Mutating an antibody Fv against a DUF3846 domain

The target is a DUF3846 domain-containing protein from Actinomycetes: MKVIKLSTDGTVEQLTIDDEHKLTGLQQLVGGDVQSIALTEKVDLVMHEEAKFIRGHKANPVAGRLLRHFDIPLLPGDYIAGDTVLVGVDGPDWISVPDSTAGTIEFLGFQITQKDDA

The starting binder is an antibody Fv: VH: EVQLVESGAEVKKPGASVKVSCKASGYTITDYYMHWVRQAPGQRLEWMGWIVDEKGKTKYSQKFQDRVTITRDTSASTAYMELSSLRSEDTAIYYCARLEYFYDGSGGSGFKVSLGYWGQGTLVTVSS VL: QSALTQPASVSGSPGQSITISCTGTSSAIRLITYVSWFQQHPGKAPKLMLYDVSKRASGVSSRFSGSKSGNTASLTISGLQAEDEADYYCSSGRIGGPVVFGGGTKLTVL

Here is the predicted structure of the unmutated complex.
């Protein structure tokens, strides 16, 4: 399952997680239990559910820019913290992130690094 | 105090439309998602859609997207749900519900959400 | 047909504990990650009891608890009381997304 990791240092990586252990794979990438926001009808933004309470946490500027691009409102003063992952959605299921997502990220001026499938 | 007060019961004929109102008080209506959920007699709850922000961005259930329109009058602090081409199976109670954000005081914080505030429901009856 | 399945009914006697299950379809593990529970008495709007699987909404008795394991979330009511007789719905939703409801469970207190 293809996903895109957005790190707090501004790096953007396309990588693969195990289709048989989707939740565990997402948890490993964000560093704990997960929560999500619907970024589009087909894409979830997945993040650590307690990211703002981790010592030394940082805001995620790439995720914040994507929320602004897709006009996703948060409560006043709220923000995205920690490393996050973009994943595709099909009804109740997580699937590979759509290829158009990478295009949107590049349009916004971010460079996507490919990770080895191993 | 957050309150959601819906319009009164309606009786409609097949093929007509109905527009249910939900007056919100105790908060700024544009800051929160307002959802619409219906319940036919003896049936489960069904999500219909939501409206949010100053632009009135909406999302609809695939089941209802051809017949439902959710709108808002910000100056009246009121949301609306209109369902067209009514059928007998549209006989239901229609609820508005506001998305609530929950702060976890254990040092956990995030986007933990649920439907924390509900209107009293509006019965719409569709009969010949 | 819902992606979240609940038993149609459960029953218990006063003072007993009962459990209501909410099981995702085989592909629905995502939904179980974000479960809420609602209580609905006849003629009333649903009332939020639990959110985020196990967190109690304000004013909800500690007799109500929640858990998840695998593809199933559970609501447990301990010390069952007559006023607990109601319909119970699980749901899954997130910011910007749809809300999915289970089929509902009628709890009868005998």
């Amino acid at each position: 399952m293809k996903v895109i990791k957005l790190s707090t240092d501004g790096t953007v990586e396309q990588l693969t997680i195990d289709d048989e252990h989707k939740l565990t794979g997402l948890q490993q990438l964000v560093g704990g239990d997960v929560q999500s926001i619907a970024l589009t009808e087909k894409v979830d933004l997945v993040m650590h559910e307690e990211a703002k309470f981790i010592r030394g946490h940082k805001a995620n500027p790439v995720a914040g820019r994507l929320l602004r691009h897709f006009d996703i409102p948060l409560l006043p003063g709220d923000y995205i913290a920690g490393d996050t992952v973009l994943v595709g959605v099909d009804g109740p299921d997580w699937i590979s992130v759509p290829d158009s997502t990478a295009g949107t990220i590049e349009f916004l001026g971010f460079q996507i690094t490919q990770k080895d499938d191993a | 105090e957050v309150q959601l007060v819906e319009s009164g019961a309606e009786v409609k004929k097949p093929g007509a439309s109905v527009k249910v109102s939900c007056k919100a008080s105790g908060y700024t209506i544009t800051d929160y998602y307002m959802h619409w959920v219906r319940q036919a007699p003896g049936q489960r709850l069904e999500w219909m859609g939501w409206i949010v922000d100053e632009k009135g961005k909406t999302k609809y259930s695939q089941k209802f997207q051809d017949r439902v329109t959710i709108t808002r009058d910000t100056s009246a602090s009121t949301a609306y749900m209109e369902l067209s081409s009514l059928r007998s199976e549209d006989t239901a109670i229609y609820y508005c519900a506001r998305l609530e954000y929950f702060y976890d005081g254990s040092g956990g914080s995030g986007f933990k959400v649920s439907l924390g505030y509900w209107g009293q429901g509006t019965l719409v009856t569709v009969s010949s | 047909q819902s992606a979240l399945t609940q038993p149609a009914s459960v029953s218990g006697s006063p003072g007993q504990s009962i459990t209501i299950s909410c099981t995702g379809t085989s592909s629905a593990i995502r939904l179980i990650t974000y479960v809420s529970w609602f209580q609905q008495h006849p003629g009333k709007a649903p009332k939020l009891m639990l959110y985020d699987v196990s967190k109690r909404a304000s004013g909800v008795s500690s007799r109500f608890s929640g858990s998840k394991s695998g593809n199933t979330a559970s609501l447990t009511i301990s010390g069952l009381q007559a006023e607990d007789e109601a319909d119970y719905y699980c749901s899954s939703g997130r910011i910007g997304g749809p809300v999915v409801f289970g089929g509902g469970t009628k709890l009868t207190v005998l």

Binder residues are marked H: (heavy chain) or L: (light chain), and target residues have no prefix. Numbering is sequential along each chain. All structures and binding effects here are computed, not measured.

The site includes a strand from Val34 to Leu39, nearby Asp44 and Met47, a loop stretch from Asp71 to Leu75, and a turn around Pro92 and Trp94. The heavy chain lies mainly on the loop stretch, and the light chain on the strand and turn. Each candidate is compared with the reference, the best design so far.

Would you keep the H:K57R/H:G107L candidate or drop it?

Result: Drop it; predicted binding suffers badly. In the reference, H:Lys57 in CDR-H2 hydrogen-bonds to the Phe70 backbone, and H:Gly107 in CDR-H3 grazes Phe53. The candidate has no reliable pose. Arginine keeps the charge, while leucine adds bulk and restricts the backbone, but either could be responsible.

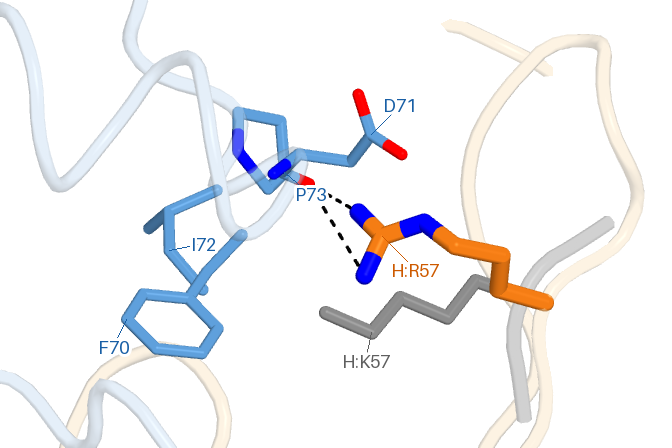
H:K57R near Phe70 and Asp71, with the old side chain gray, the new one orange and target residues blue. These views use one predicted model apiece and draw its polar contacts as dashes; the discussion ignores those that don't recur across predictions.

Does H:S109F confer improved recognition of the target?

Result: No, predicted recognition worsens sharply. H:Ser109 in CDR-H3 rests against Phe53, yet offering that ring an aromatic partner yields no dependable complex. Phenylalanine is probably too large for this part of the loop.

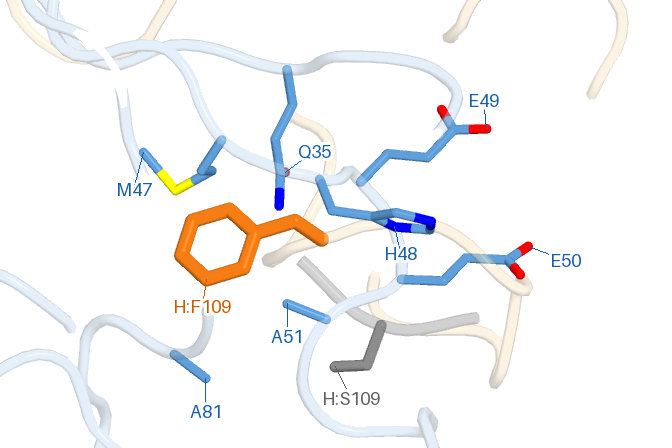
H:S109F laid onto the reference pose, with Gln35, Met47 and Glu49.

What's the likely effect of L:R94Y?

Result: Likely a gain in binding, so this becomes the reference. L:Arg94 in CDR-L3 forms a salt bridge with Asp44. Tyrosine trades it for a hydrogen bond to the same residue and also lies against Ser36, Ile37 and Ala38. Elsewhere, H:Lys112 gains a salt bridge with Glu50. Covering the strand while still giving Asp44 a polar partner seems to outweigh the lost charge.

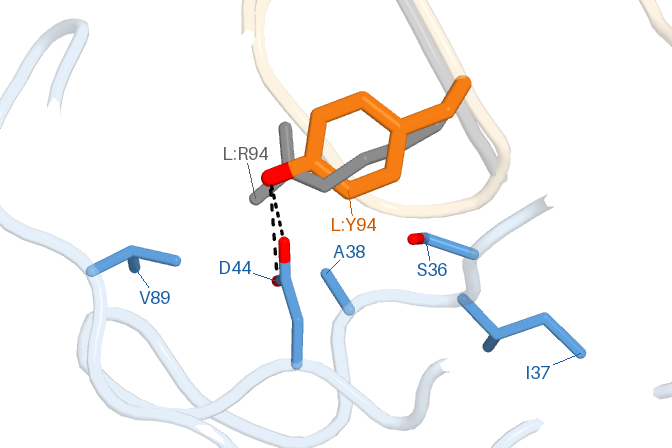
L:R94Y with Ser36, Ile37, Ala38 and Asp44.

Is H:G110K/L:S27K a candidate to keep or to drop?

Result: Drop it; predicted binding suffers. Where glycine only brushed Gln35 and Glu49, H:Lys110 forms a salt bridge with Glu50, but H:Lys112 loses its own bridge to that residue. In CDR-L1, L:Ser27 gives up its hydrogen bond to Asp93 for a lysine that hardly reaches the target. The added charges appear to swap one pairing for another at the cost of a hydrogen bond.

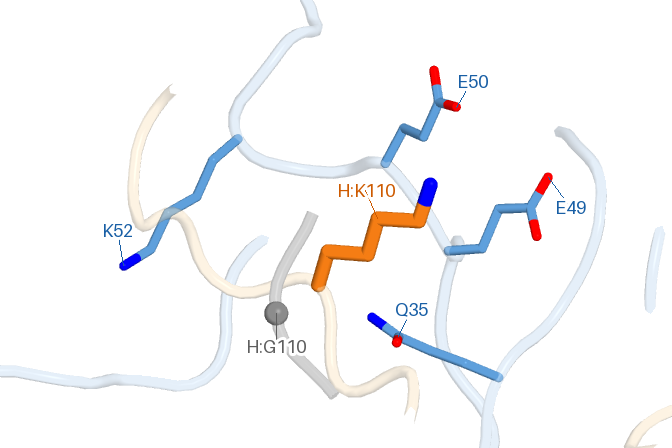
H:G110K with Gln35, Glu49, Glu50 and Lys52.

Does L:A28S/L:G96N improve recognition of the target?

Result: Yes, predicted recognition improves, and both mutations enter the reference. The old alanine and glycine make only glancing contact. L:Ser28 hydrogen-bonds to the Pro92 backbone and touches Asp93, while L:Asn96 hydrogen-bonds to the Ala38 backbone and sits against Ala38 and Ile72. H:Lys59 also gains a salt bridge with Glu41. Small polar side chains plausibly suit these exposed backbone groups, though neither mutation can be credited alone.

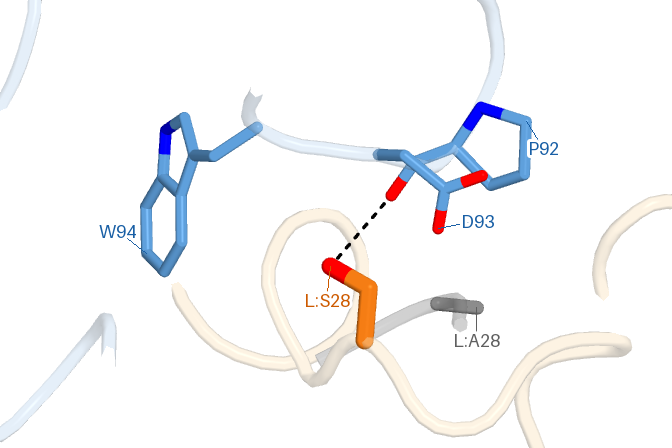
L:A28S with Pro92, Asp93 and Trp94.

What effect would you expect from H:K55Y/L:Y34G?

Result: Likely a large loss in binding. H:Lys55 in CDR-H2 pairs with Asp71, and L:Tyr34 in CDR-L1 covers Gln35 and Ser36, hydrogen-bonding to the latter. The candidate removes both the charge and that ring, and no credible pose remains. Their separate costs are unknown.

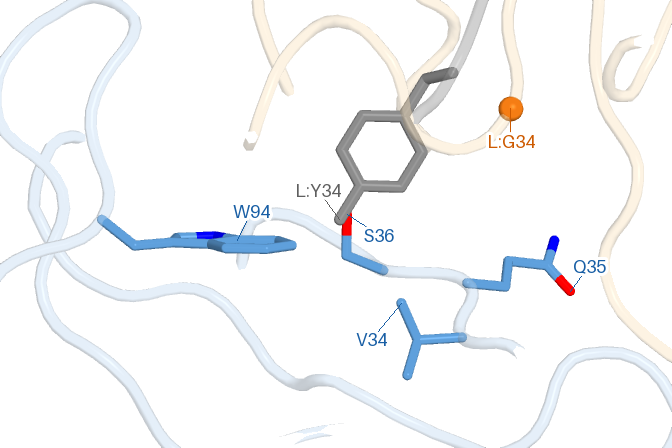
L:Y34G with Val34, Gln35, Ser36 and Trp94.

Would you keep H:Y101I or drop it?

Result: Drop it; predicted binding falls steeply. H:Tyr101 in CDR-H3 leans on Leu75. Isoleucine might seem a natural partner for leucine, but the candidate finds no reliable placement. The ring's reach or its support of the loop may matter more than hydrophobicity alone.

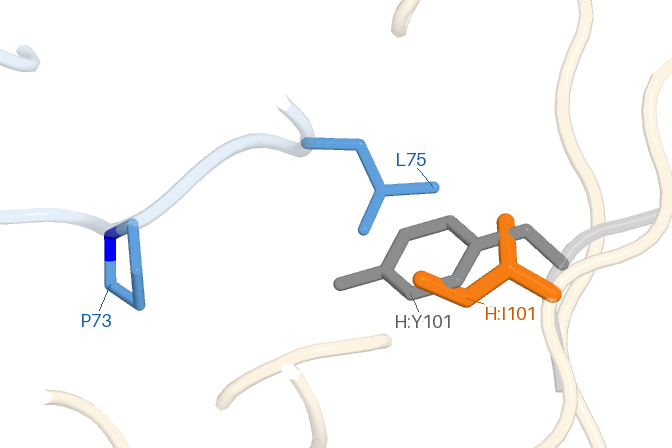
H:Y101I with Pro73 and Leu75.

Does L:I29V/L:T33L confer better recognition?

Result: No; predicted recognition is about the same, and the reference stands. L:Val29 meets Leu23 just as isoleucine does, and L:Leu33 settles against Trp94, which threonine only skims. Heavy-chain contacts reshuffle, with H:Lys112 gaining a salt bridge to Glu49 and H:Lys59 losing its bridge to Glu41. Gains and losses may cancel.

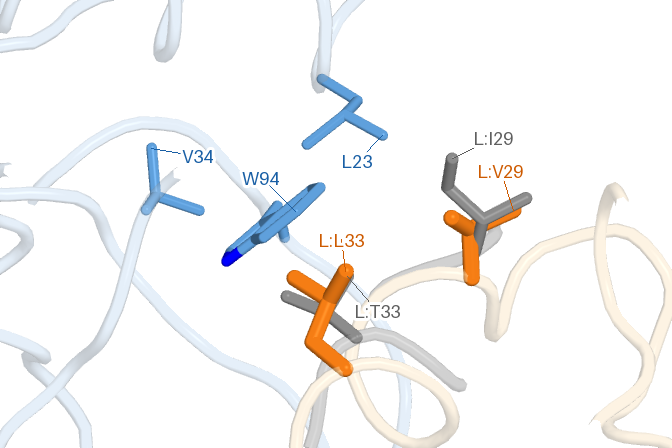
L:I29V and L:T33L with Leu23, Val34 and Trp94.

What's the likely effect of H:D53W/L:L31F/L:Y34W?

Result: Likely a major loss in binding. H:Asp53 touches Pro73, whereas tryptophan there holds no lasting contact. L:Phe31 extends leucine's Pro92 contact to Gly91. L:Trp34 spreads over Val34, Gln35, Ser36 and Trp94, hydrogen-bonding to the Val34 backbone instead of Ser36. Meanwhile L:Ser28 loses its hold on Pro92 and Asp93. The larger rings may disturb the fit even as they cover more surface.

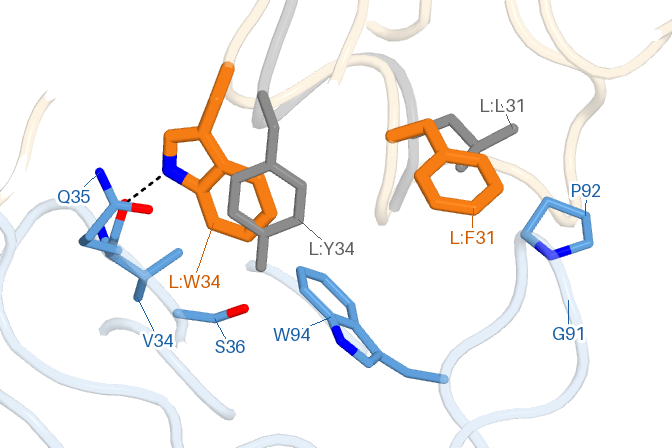
L:L31F and L:Y34W with Val34, Ser36, Pro92 and Trp94.

Should L:S28N/L:I95R be kept or dropped?

Result: Drop it; predicted binding suffers severely, with no trustworthy pose. The mutations replace the serine bonded to the Pro92 backbone and L:Ile95 in CDR-L3, which rests on Ile37 and makes a backbone-to-backbone hydrogen bond with Ala38. A charge beside nonpolar Ile37 is a plausible cause, but asparagine is not ruled out.

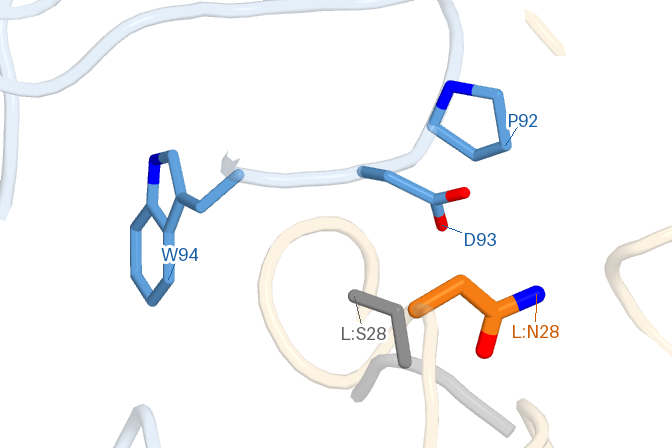
L:S28N with Pro92, Asp93 and Trp94.

Does H:G108V/H:F111Q/L:R30Q confer improved recognition of the target?

Result: No, predicted recognition is far worse. H:Gly108 only grazes Phe53, but H:Phe111 nestles among Ile37, Met47, Leu74, Asp78 and Ile80. L:Arg30 pairs with Asp44, bonds to the Gly91 backbone and lies against Val89, Pro92 and Trp94. Glutamine offers neither a nonpolar ring nor a charge, which could explain why no convincing complex emerges, though the blame cannot be divided.

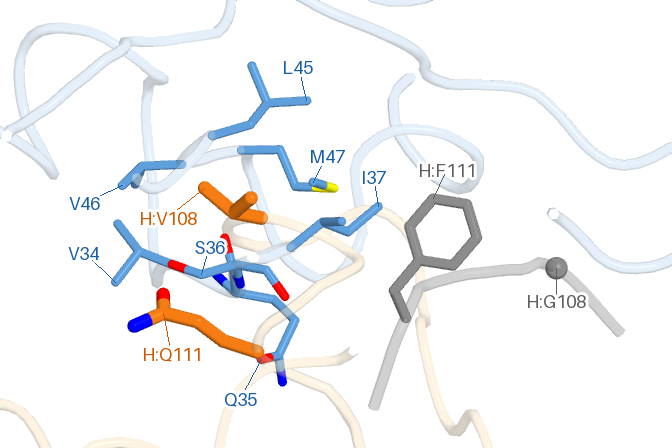
H:G108V and H:F111Q laid onto the reference pose, with Gln35, Ile37 and Met47.

What is H:Y103K/L:I95T likely to do?

Result: Likely a large loss in binding, without a settled pose. H:Tyr103 only brushes Leu75 and Asp78, though it may help shape CDR-H3. Threonine keeps the branching of L:Ile95 but offers Ile37 less nonpolar surface. Either change could account for the loss.

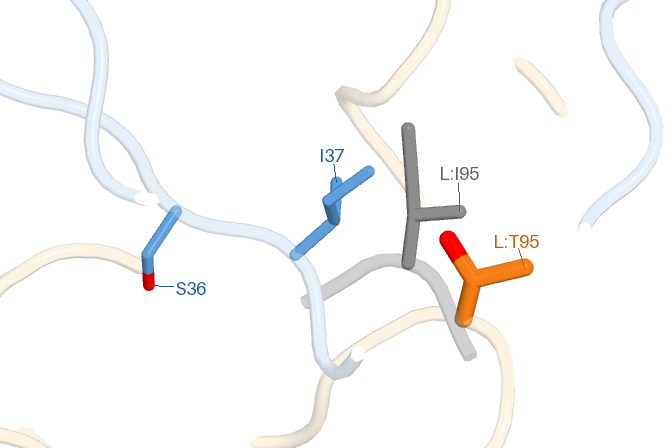
L:I95T with Ser36 and Ile37.

Would you keep the L:N96R candidate or drop it?

Result: Drop it; predicted binding suffers greatly. Asparagine's contacts with Ala38 and Ile72 vanish, and arginine finds no steady partner. The whole pose shifts: H:Gly107 and H:Gly108 make new backbone hydrogen bonds around Glu49 to Lys52, while H:Tyr32 leaves Leu75, and H:Val52 and H:Asp53 leave Pro73. A long, charged side chain apparently does not fit where asparagine does.

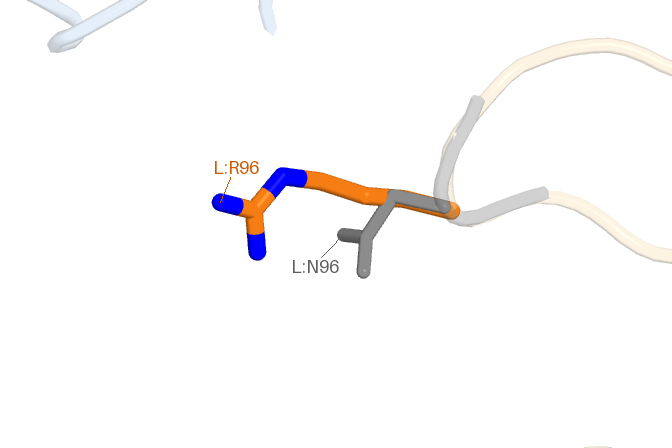
L:N96R, with the reference binder laid onto the candidate's pose and no target residue near enough to draw.

Does L:I95F improve recognition?

Result: No, predicted recognition worsens greatly. Phenylalanine still touches Ile37 and reaches Leu74, but the backbone hydrogen bond with Ala38 is gone. L:Ser28 also loses its bond to Pro92, and H:Phe111 slips off Asp78. The ring probably keeps CDR-L3 from lying close against the strand.

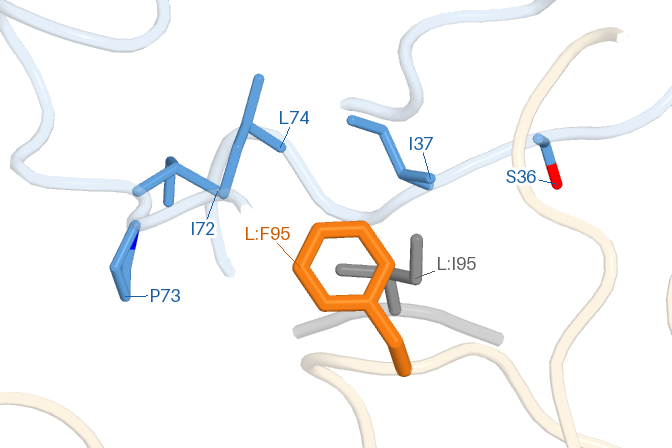
L:I95F with Ser36, Ile37 and Leu74.

What's the likely effect of L:S28E/L:T33L/L:I95L?

Result: Likely a gain in binding, and all three mutations join the reference. L:Glu28 gives up serine's bond to Pro92 but forms a salt bridge with Lys22, despite sitting near the like-charged Asp93. L:Leu33 again rests on Trp94, and L:Leu95 preserves both the Ile37 contact and the Ala38 backbone bond. H:Lys112 loses its bridge to Glu50. Since L:T33L appeared earlier in a neutral pair, the Lys22 bridge is an attractive explanation, but it is not isolated.

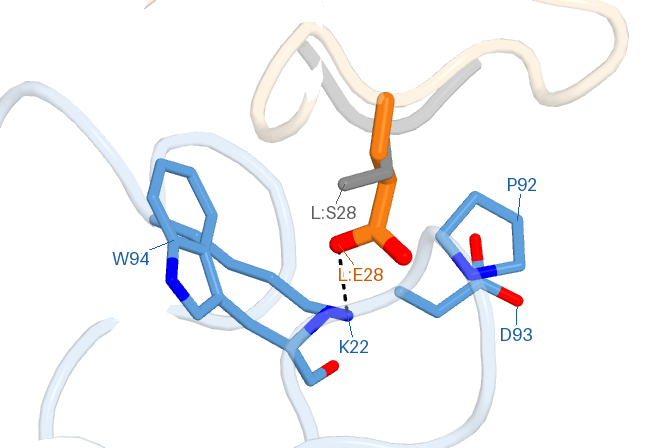
L:S28E with Lys22, Pro92, Asp93 and Trp94.

Is H:D53W/L:R30V one to keep or to drop?

Result: Drop it; predicted binding suffers badly. H:Trp53 again makes no stable contact in place of aspartate's with Pro73. L:Val30 retains only Trp94, losing arginine's salt bridge with Asp44, its contact with Val89 and its bonds to the Gly91 and Pro92 backbone. The bridge from L:Glu28 to Lys22 breaks too. Arginine may organize this side of the interface, although the tryptophan could share the blame.

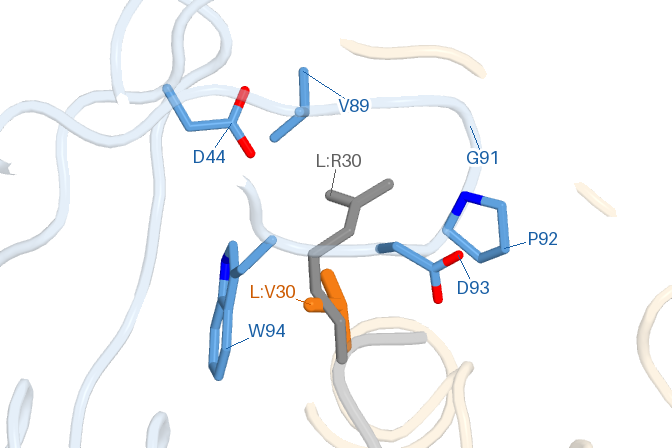
L:R30V with Asp44, Val89, Gly91, Pro92 and Trp94.

The best design overall carries L:A28E/L:T33L/L:R94Y/L:I95L/L:G96N with an unchanged heavy chain. It is predicted to bind far better than the start, with a confidently modelled interface.

Its sequence is: VH: EVQLVESGAEVKKPGASVKVSCKASGYTITDYYMHWVRQAPGQRLEWMGWIVDEKGKTKYSQKFQDRVTITRDTSASTAYMELSSLRSEDTAIYYCARLEYFYDGSGGSGFKVSLGYWGQGTLVTVSS VL: QSALTQPASVSGSPGQSITISCTGTSSEIRLILYVSWFQQHPGKAPKLMLYDVSKRASGVSSRFSGSKSGNTASLTISGLQAEDEADYYCSSGYLNGPVVFGGGTKLTVL

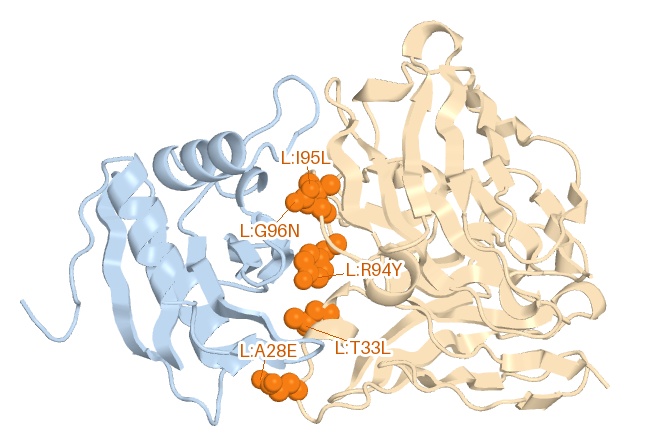
The final complex, with the target pale blue, the binder pale orange and the side chains that differ from the start as orange spheres.

Against this target, the predictions favor a CDR-L3 that lies closely along Ser36 to Ala38. That means tyrosine at L:94 to cover the strand and bond to Asp44, isoleucine or leucine at L:95 against Ile37, and a compact polar residue such as asparagine at L:96. They also favor the ring of H:Tyr101 on Leu75 and a small residue at H:109.

On evidence from combined mutations, the predictions support keeping H:Phe111 in its largely nonpolar pocket, L:Tyr34 on Ser36, and L:Arg30 between Asp44 and the Pro92 turn. Serine bonded to Pro92 and glutamate paired with Lys22 each appear at L:28 in an improved candidate.

The predictions disfavor phenylalanine at H:109 or L:95, arginine at L:96 and isoleucine at H:101. More tentatively, they argue against tryptophan at H:53 and against added lysines or bulky rings that displace existing hydrogen bonds.